# Fitting a nanobody to the endoribonuclease YbeY

A surface that mixes hydrophobic and charged side chains poses a chemical problem: a binder must cover the first without stripping the second of water and leaving them unpaired. This site on the bacterial endoribonuclease YbeY is such a surface, spread across strands, a loop and a helix. All structures and outcomes here come from computation, and none has been measured in an assay.

Target: MDNRCDVAGPLSDPFSSHIEKFVVSCCQEVFGKRCPVAVSIAIVDDDEIQSLNREYRDKDEPTDVLSFEDDLIIEDGTSFVGDIIVSLPYAQRDKGDKPILEYVLFLVAHGLLHLSGLDHKTDEERLQMIEKGEELVRKYAPKI

Starting nanobody: EVQLVESGGGLVQAGGSLRLSCVASGINMGGPGPAWYRQPPGNERDWVATIRVINFILADSVKGRFTVSRDNAKNTLYLQMNSLEPEDTATYYCWDPEIQIWGQGTLVTVSS

Co-folded model of the target and the binder:
């Protein structure tokens, strides 16, 4: 299985290998027959994610995570499914008692579910996505 | 008229560097998705790199050696190629996904 994940951004250094392992491990469950897939992850600050939120979502405020879907065939038949952008400072404020890496992985899982075609327009759908994201973290988060 | 024009190609020795440019006119290349492709002599066109909202993604064969950037004020996409090898010899094209057009290409020849 040749799923791939590219992690970048100014705040990615302490997390990048953990995020890469997590995402690659999630791909078969999340994307199924669409595999092999490629995903781009960026870990950024509030200013950068606010700029993206303003430019692409018409909301001039920071947020915890944004996803940008794509369906581009890159090399060897691999489908590039999109980008997930996480604000580390936002995650730090929002994580409560969870370790920061665990919470970042949860936000990444949420982004993966969006890239797979899920949405949460209702409260029931939102709860289902939260539960699925938490399950993915329990199953696939690498040990520290 | 909508055009993408690549430049910066040439002859370079293995281990060298080149920077390619793709200047767009008639369209705005400010969004995610513009890409670099290359066509080695006698072969099909291969994907090299795509610029995204924050980052870029690269073909495995060029990771660590190539980077992509953009100057929105100049409506220009760049490909920085370092540590060039003879297998990088190709005509390099830029591509825009929104209007699905190609540039004319710029030839890069890497000699050993």
């Amino acid at each position: 299985m040749d799923n791939r994940c590219d992690v970048a951004g100014p705040l990615s250094d302490p997390f990048s290998s953990h995020i890469e392992k997590f995402v690659v491990s999630c791909c078969q469950e999340v994307f199924g027959k669409r595999c092999p897939v490629a995903v781009s992850i960026a870990i950024v600050d509030d200013d950068e994610i606010q700029s993206l939120n303003r430019e692409y979502r018409d909301k001039d405020e920071p947020t915890d995570v944004l996803s940008f879907e794509d369906d581009l065939i890159i090399e060897d038949g691999t489908s590039f499914v999109g980008d997930i952008i996480v604000s580390l400072p936002y995650a730090q404020r929002d994580k409560g008692d969870k370790p920061i890496l665990e919470y970042v992985l949860f936000l990444v899982a949420h982004g993966l579910l969006h890239l797979s075609g899920l949405d949460h327009k209702t409260d029931e759908e939102r709860l289902q996505m939260i539960e699925k994201g938490e399950e993915l973290v329990r199953k696939y988060a690498p040990k520290i | 008229e909508v055009q993408l024009v690549e430049s910066g190609g040439g002859l370079v020795q293995a281990g060298g560097s080149l920077r390619l440019s793709c200047v767009a006119s008639g369209i705005n290349m400010g969004g995610p998705g513009p890409a670099w492709y290359r066509q080695p002599p006698g072969n099909e066109r291969d994907w090299v790199a795509t610029i995204r909202v924050i980052n870029f993604i690269l073909a495995d064969s060029v990771k660590g050696r190539f980077t992509v950037s953009r100057d929105n004020a100049k409506n220009t996409l760049y490909l920085q190629m370092n540590s060039l090898e003879p297998e990088d010899t190709a005509t390099y094209y830029c591509w825009d996904p929104e209007i699905q057009i190609w540039g004319q290409g710029t030839l890069v020849t890497v000699s050993s």

Residues are numbered sequentially along each chain, without an antibody scheme. Initially CDR2 supplies most of the contact: binder V53 and I54 lie against target L52 and nearby residues, while binder R52 forms salt bridges with target D70 and D83.

## I54L and N55Q

As a variant of the starting nanobody, I54L with N55Q is a weaker predicted binder. Leucine moves the side-chain branch outward, trading contact with target E48 for I85. The longer glutamine adds hydrogen bonds to target S40 and the I41 backbone. These contacts do not explain the loss, and neither change is kept.

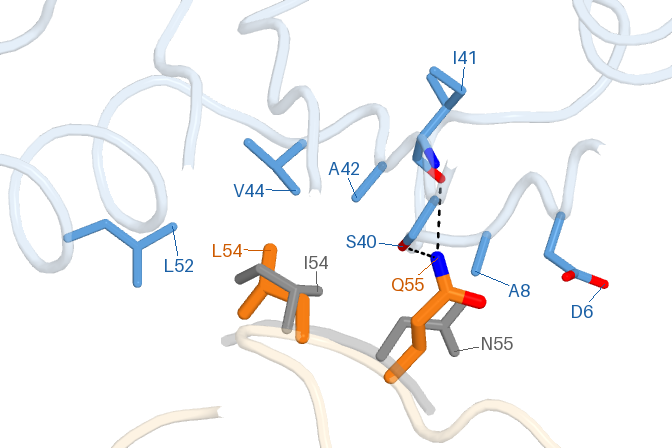
I54L and N55Q near target S40, I41 and L52, with old side chains gray, new ones orange and target residues blue. These views use one predicted model apiece and draw its polar contacts as dashes; the description keeps to bonds found in a majority of the models.

## R52S, I54A and L58Y

With R52S, I54A and L58Y introduced, predicted affinity rises. Serine gives up arginine's salt bridges but hydrogen-bonds to target D83, as the backbones of binder V53 and A54 now do. Position 58 retains its backbone bond to target R4. Smaller side chains may let CDR2 approach the target strand more closely, though no change is tested alone. This design becomes the running best.

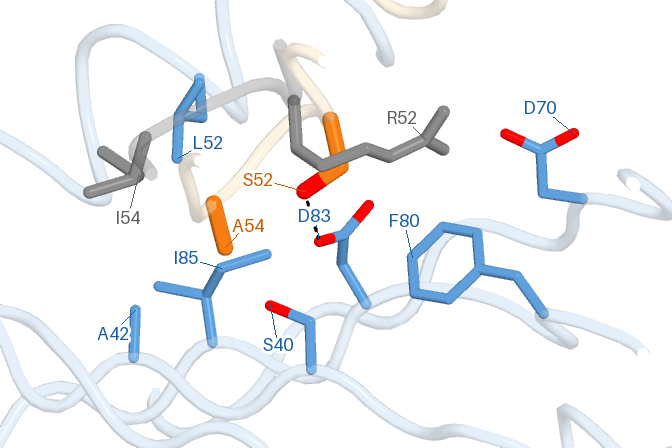
I54A and R52S beside target D70, F80, D83 and I85.

## T50I, A54F and N55D

The T50I, A54F and N55D variant is predicted to bind far less strongly than the running best. Beforehand, binder T50 touches target L72, A54 sits against target D83 and I85, and N55 bonds to target S40 and the D6 backbone. The variant cannot be placed reliably, so crowding by phenylalanine and repulsion of aspartate remain conjectures. The changes are dropped.

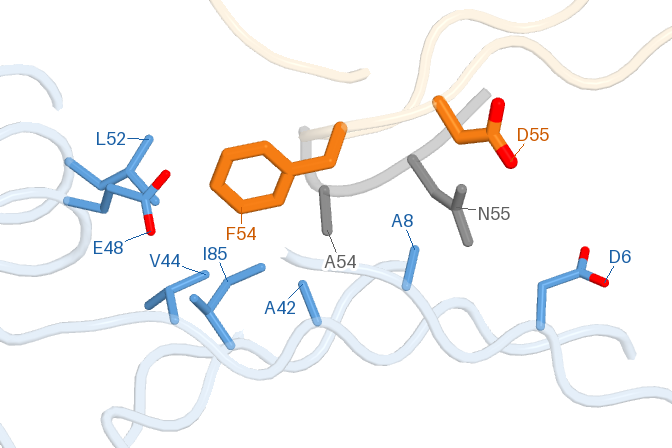
A54F and N55D with target D6, A8, A42 and I85.

## N55S and I57Y

Predicted affinity after N55S and I57Y is improved. Where isoleucine touches only target F80, tyrosine also reaches R4 and I74, plausibly because its broad ring can span them. Serine rests against target D6 without asparagine's hydrogen bonds. The nanobody shifts, bringing its P32 against target F68 and its N28 backbone into a bond with target Y56. Both changes are carried forward.

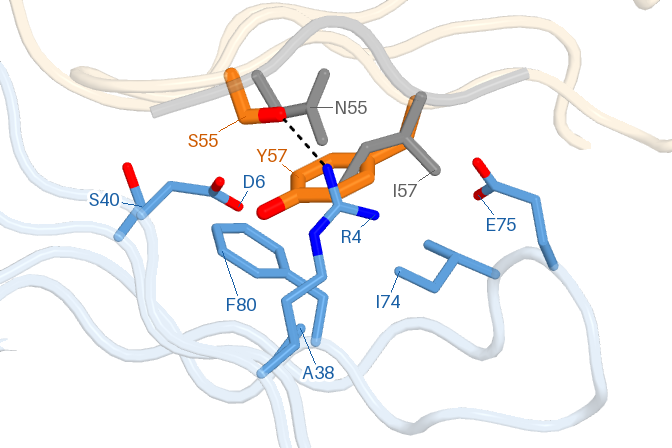
I57Y and N55S near target R4, D6, I74 and F80, with the old binder laid onto the new pose.

## N28L, A54L and E98I

Once N28L, A54L and E98I are made, the nanobody is expected to bind much more loosely. In the running best, N28 makes backbone bonds to target E55 and Y56, A54 nestles against target D6, V7, A8 and S40, and E98 pairs with target R57. No dependable pose emerges for the variant. Leucine may overfill the space at 54, and isoleucine cannot form a salt bridge, but the effects cannot be separated. None of these changes is kept.

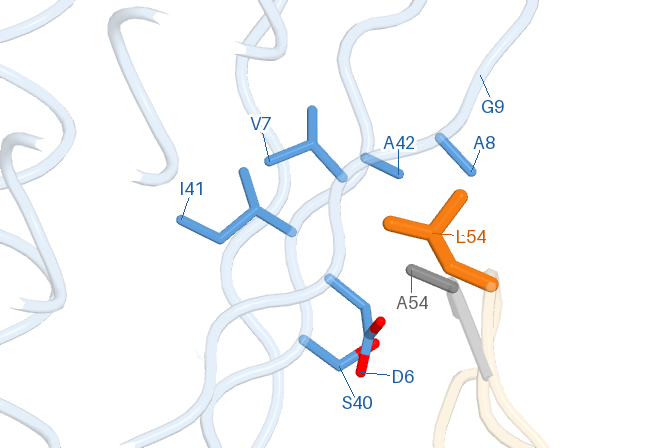
A54L among target D6, V7, A8 and S40, with the variant laid onto the earlier pose.

## G26P and S55D

G26P with S55D gives a weaker predicted binder than the running best. Position 26 has no lasting target contact as either residue. Aspartate gains a salt bridge with target R4 but, like serine, lies against target D6, so like charges now meet. That repulsion may outweigh the bridge, or proline may strain CDR1. The running best stands.

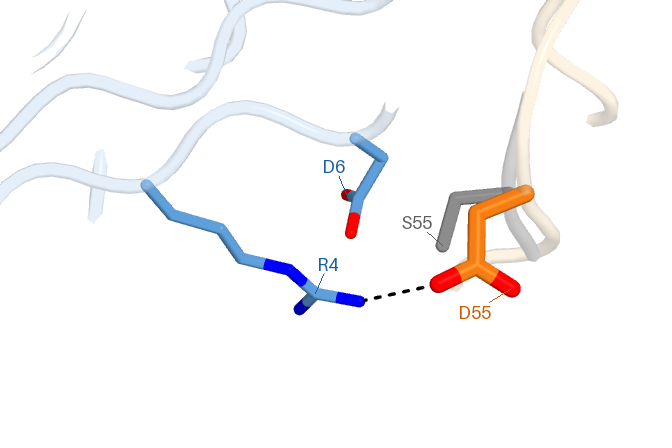
S55D beside target R4 and D6.

## V53I, Y57R and E98P

With V53I, Y57R and E98P introduced, computed affinity falls sharply. The pose changes, and binder residue 53 leaves target S40 for L52, Y56 and F68. The new arginine pairs with target D6 but loses tyrosine's contacts with R4 and I74. Proline forfeits glutamate's contacts with target Y56, F68 and R57. The new salt bridge apparently cannot repay the combined losses, and the design is set aside.

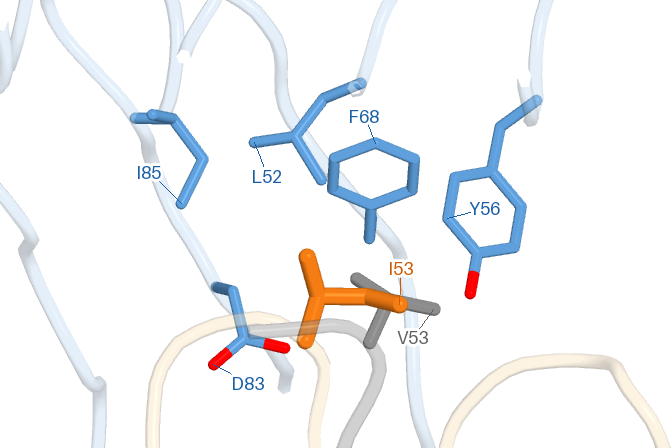
V53I among target L52, Y56, F68 and D83, with the old binder laid onto the new pose.

## G30N and P97N

The G30N and P97N variant is modelled as binding more strongly than the running best. Neither original residue holds a steady contact, whereas binder N30 hydrogen-bonds to target S51 and binder N97 to the backbone of target E69. Binder I27 also gains contact with target E55. The neutral amides seem to extend the interface without disturbing its core. Both changes are carried forward.

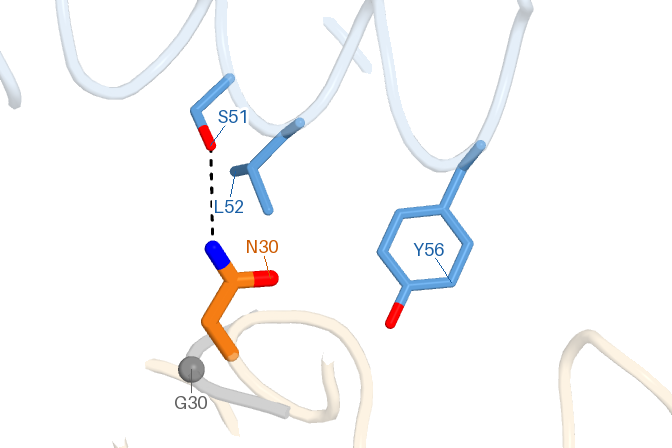
G30N near target S51, L52 and Y56.

## G31S and P32T

Predicted affinity after G31S and P32T is greatly reduced. Serine loses glycine's faint contact with target L52 and Y56, while threonine only grazes target E69 and D70 in place of proline's contact with F68. The nanobody shifts, and its I27 and N28 lose contacts with the target helix. The glycine-proline pair may shape CDR1 for that helix, and it is retained.

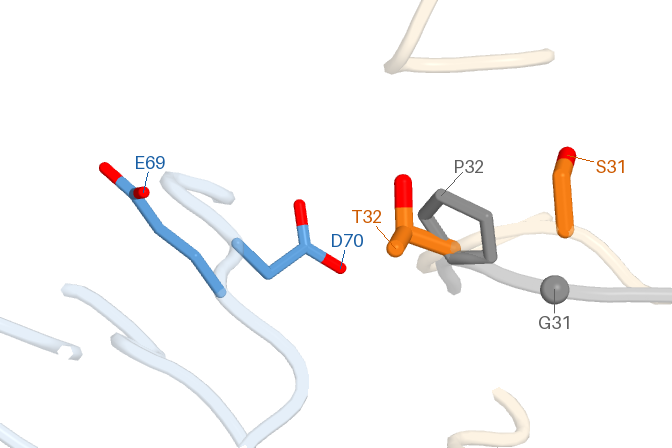
P32T and G31S near target E69 and D70, with the old binder laid onto the new pose.

## G33A and V53I

Once G33A and V53I are made, the nanobody is predicted to bind about as before. Alanine meets target F80, where glycine only brushes D83. Isoleucine preserves valine's backbone bonds to target S40 and D83 but no longer touches I85, and binder S55 loses a bond to target R4. The added methyl groups appear tolerated without net benefit, so the running best is unchanged.

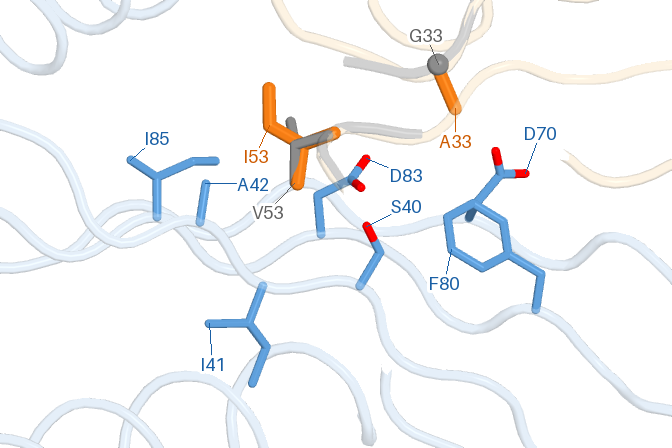
V53I and G33A with target S40, F80, D83 and I85.

## I27T and S52K

As a variant of the running best, I27T with S52K is a weaker predicted binder. Threonine replaces isoleucine's packing against target E55 and Y56 with a hydrogen bond to E55. Lysine exchanges serine's bond to target S40 for a salt bridge with D70. Elsewhere, binder S55 and Y57 lose target R4, and binder N97 loses target E69. These losses may outweigh the new polar contacts, and neither change is kept.

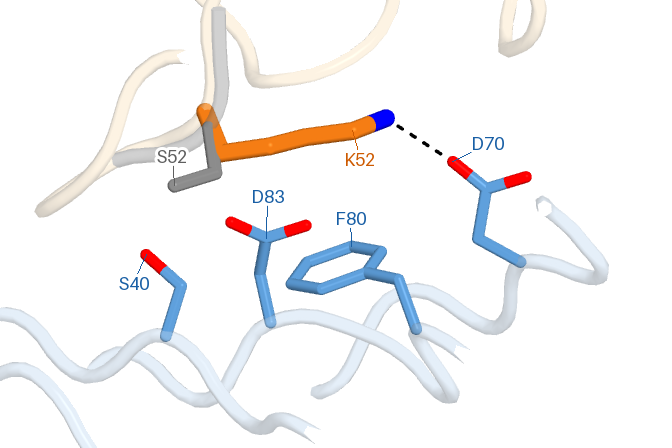
S52K among target S40, D70, F80 and D83.

## N30D and Y57L

With N30D and Y57L introduced, predicted affinity falls steeply. Aspartate loses asparagine's bond to target S51, and leucine retains target F80 but not R4 or I74. The pose shifts, pulling binder I27 off the target helix. A negative charge near this acidic surface and the missing ring could each contribute. Both changes are discarded.

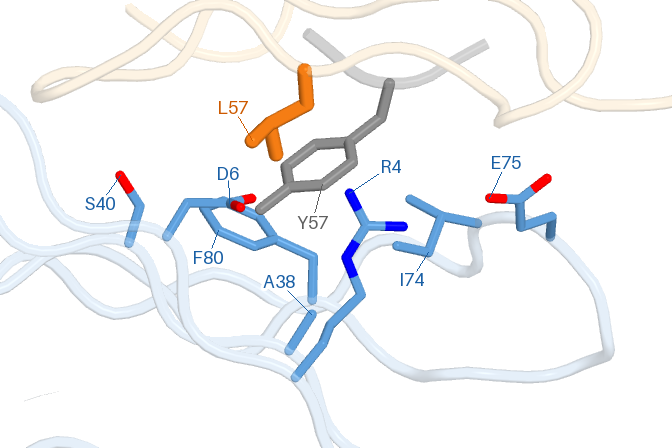
Y57L beside target R4, I74 and F80.

## Y57K and N97Q

The Y57K and N97Q variant is computed to bind far less strongly than the running best. Lysine, like arginine earlier, pairs with target D6 while giving up R4 and I74. Glutamine bonds to the target backbone at D71 instead of E69, and binder I27 and N28 lose helix contacts as the nanobody moves. The new partners seem to come at the cost of the overall fit, and the running best stays.

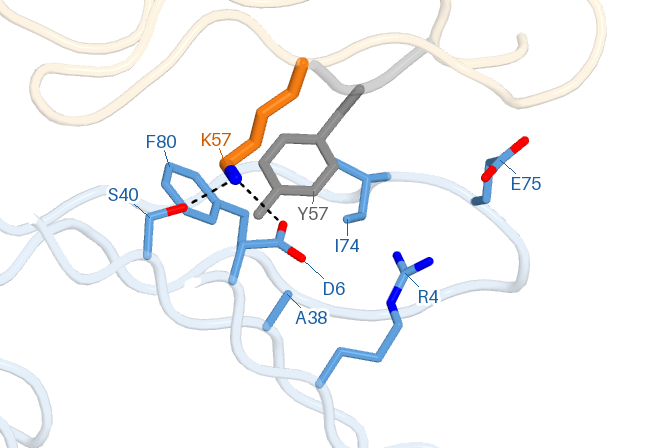
Y57K with target R4, D6, S40 and F80.

## N30Q and P32E

Modelled affinity after N30Q and P32E is much reduced. Glutamine loses the bond to target S51, although its backbone bonds to target Y56. Glutamate still touches target F68, as proline does, but brings a negative charge close to D70 and D83. Repulsion may help drive the accompanying shift, which again costs binder I27 its helix contacts. Neither change is retained.

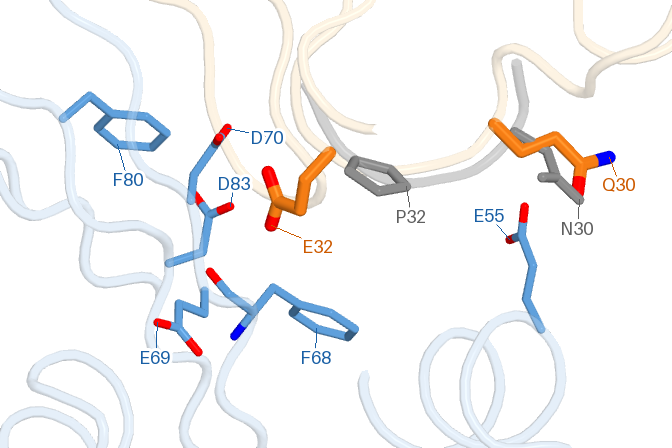
P32E and N30Q near target F68, D70 and D83, with the old binder laid onto the new pose.

## P32T, G33A and V53I

Once P32T, G33A and V53I are made, the nanobody is expected to bind more loosely. Threonine keeps target F68 and adds Y56, and alanine meets target F80. However, the pose shifts: binder residue 53 loses its bond to target S40, and binder I27 leaves the helix. Because G33A with V53I is roughly neutral, the loss points to P32T, perhaps through removal of proline's backbone restraint. The changes are not kept.

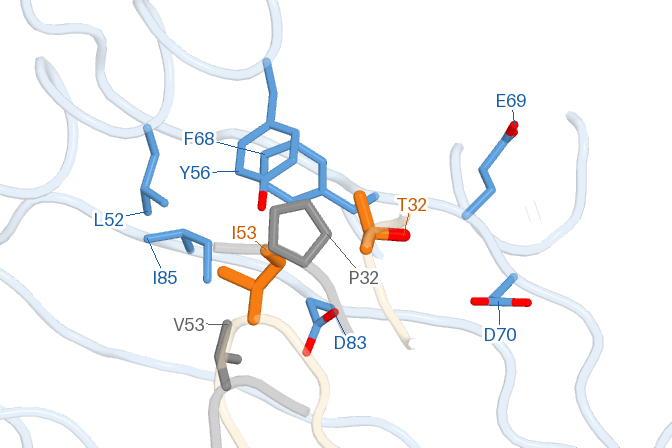
V53I and P32T among target L52, Y56, F68 and D83, with the target's I85 also drawn.

## G30N, R52S, I54A, N55S, I57Y, L58Y and P97N together

The best design overall carries these seven changes and is predicted to bind far more strongly than the starting nanobody.

Final nanobody: EVQLVESGGGLVQAGGSLRLSCVASGINMNGPGPAWYRQPPGNERDWVATISVASFYYADSVKGRFTVSRDNAKNTLYLQMNSLEPEDTATYYCWDNEIQIWGQGTLVTVSS

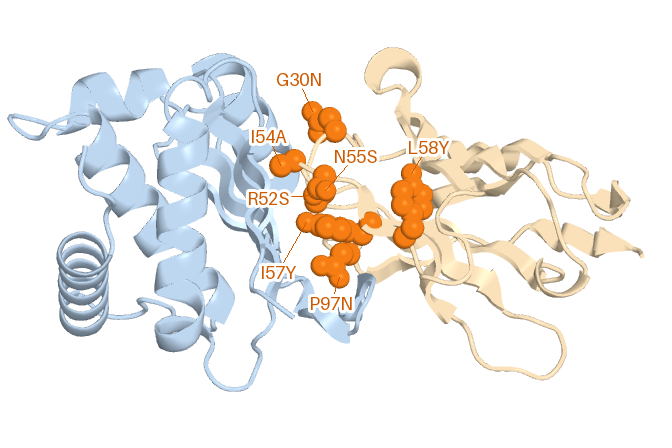
The whole final complex, with the target pale blue, the binder pale orange and side chains that differ from the start as orange spheres.

## What this target wants from a binder

The predictions favor a compact CDR2 against the target strands. Small residues at binder positions 52, 54 and 55 flank a β-branched residue at 53, with backbone bonds reaching target S40 and D83. Tyrosine at binder position 57 spans target R4, I74 and F80, while framework W47 covers target L72 and I74.

Around this core, the predictions favor hydrophobic I27 and the short amides N28 and N30 along the target helix, with proline at binder position 32 against target F68. In CDR3, N97 supplies an amide for the target E69 backbone, and E98 an acid for target R57.

Most changes are tested in groups, so these preferences are inferences. The predictions disfavor designs with bulk at binder position 54, long basic side chains at 52 or 57, acids at 30, 32 or 55, or a replacement for P32 or Y57. Every design that gains a salt bridge through a changed residue is predicted to bind more weakly, which suggests that preserving the close fit matters more here than pairing additional charges.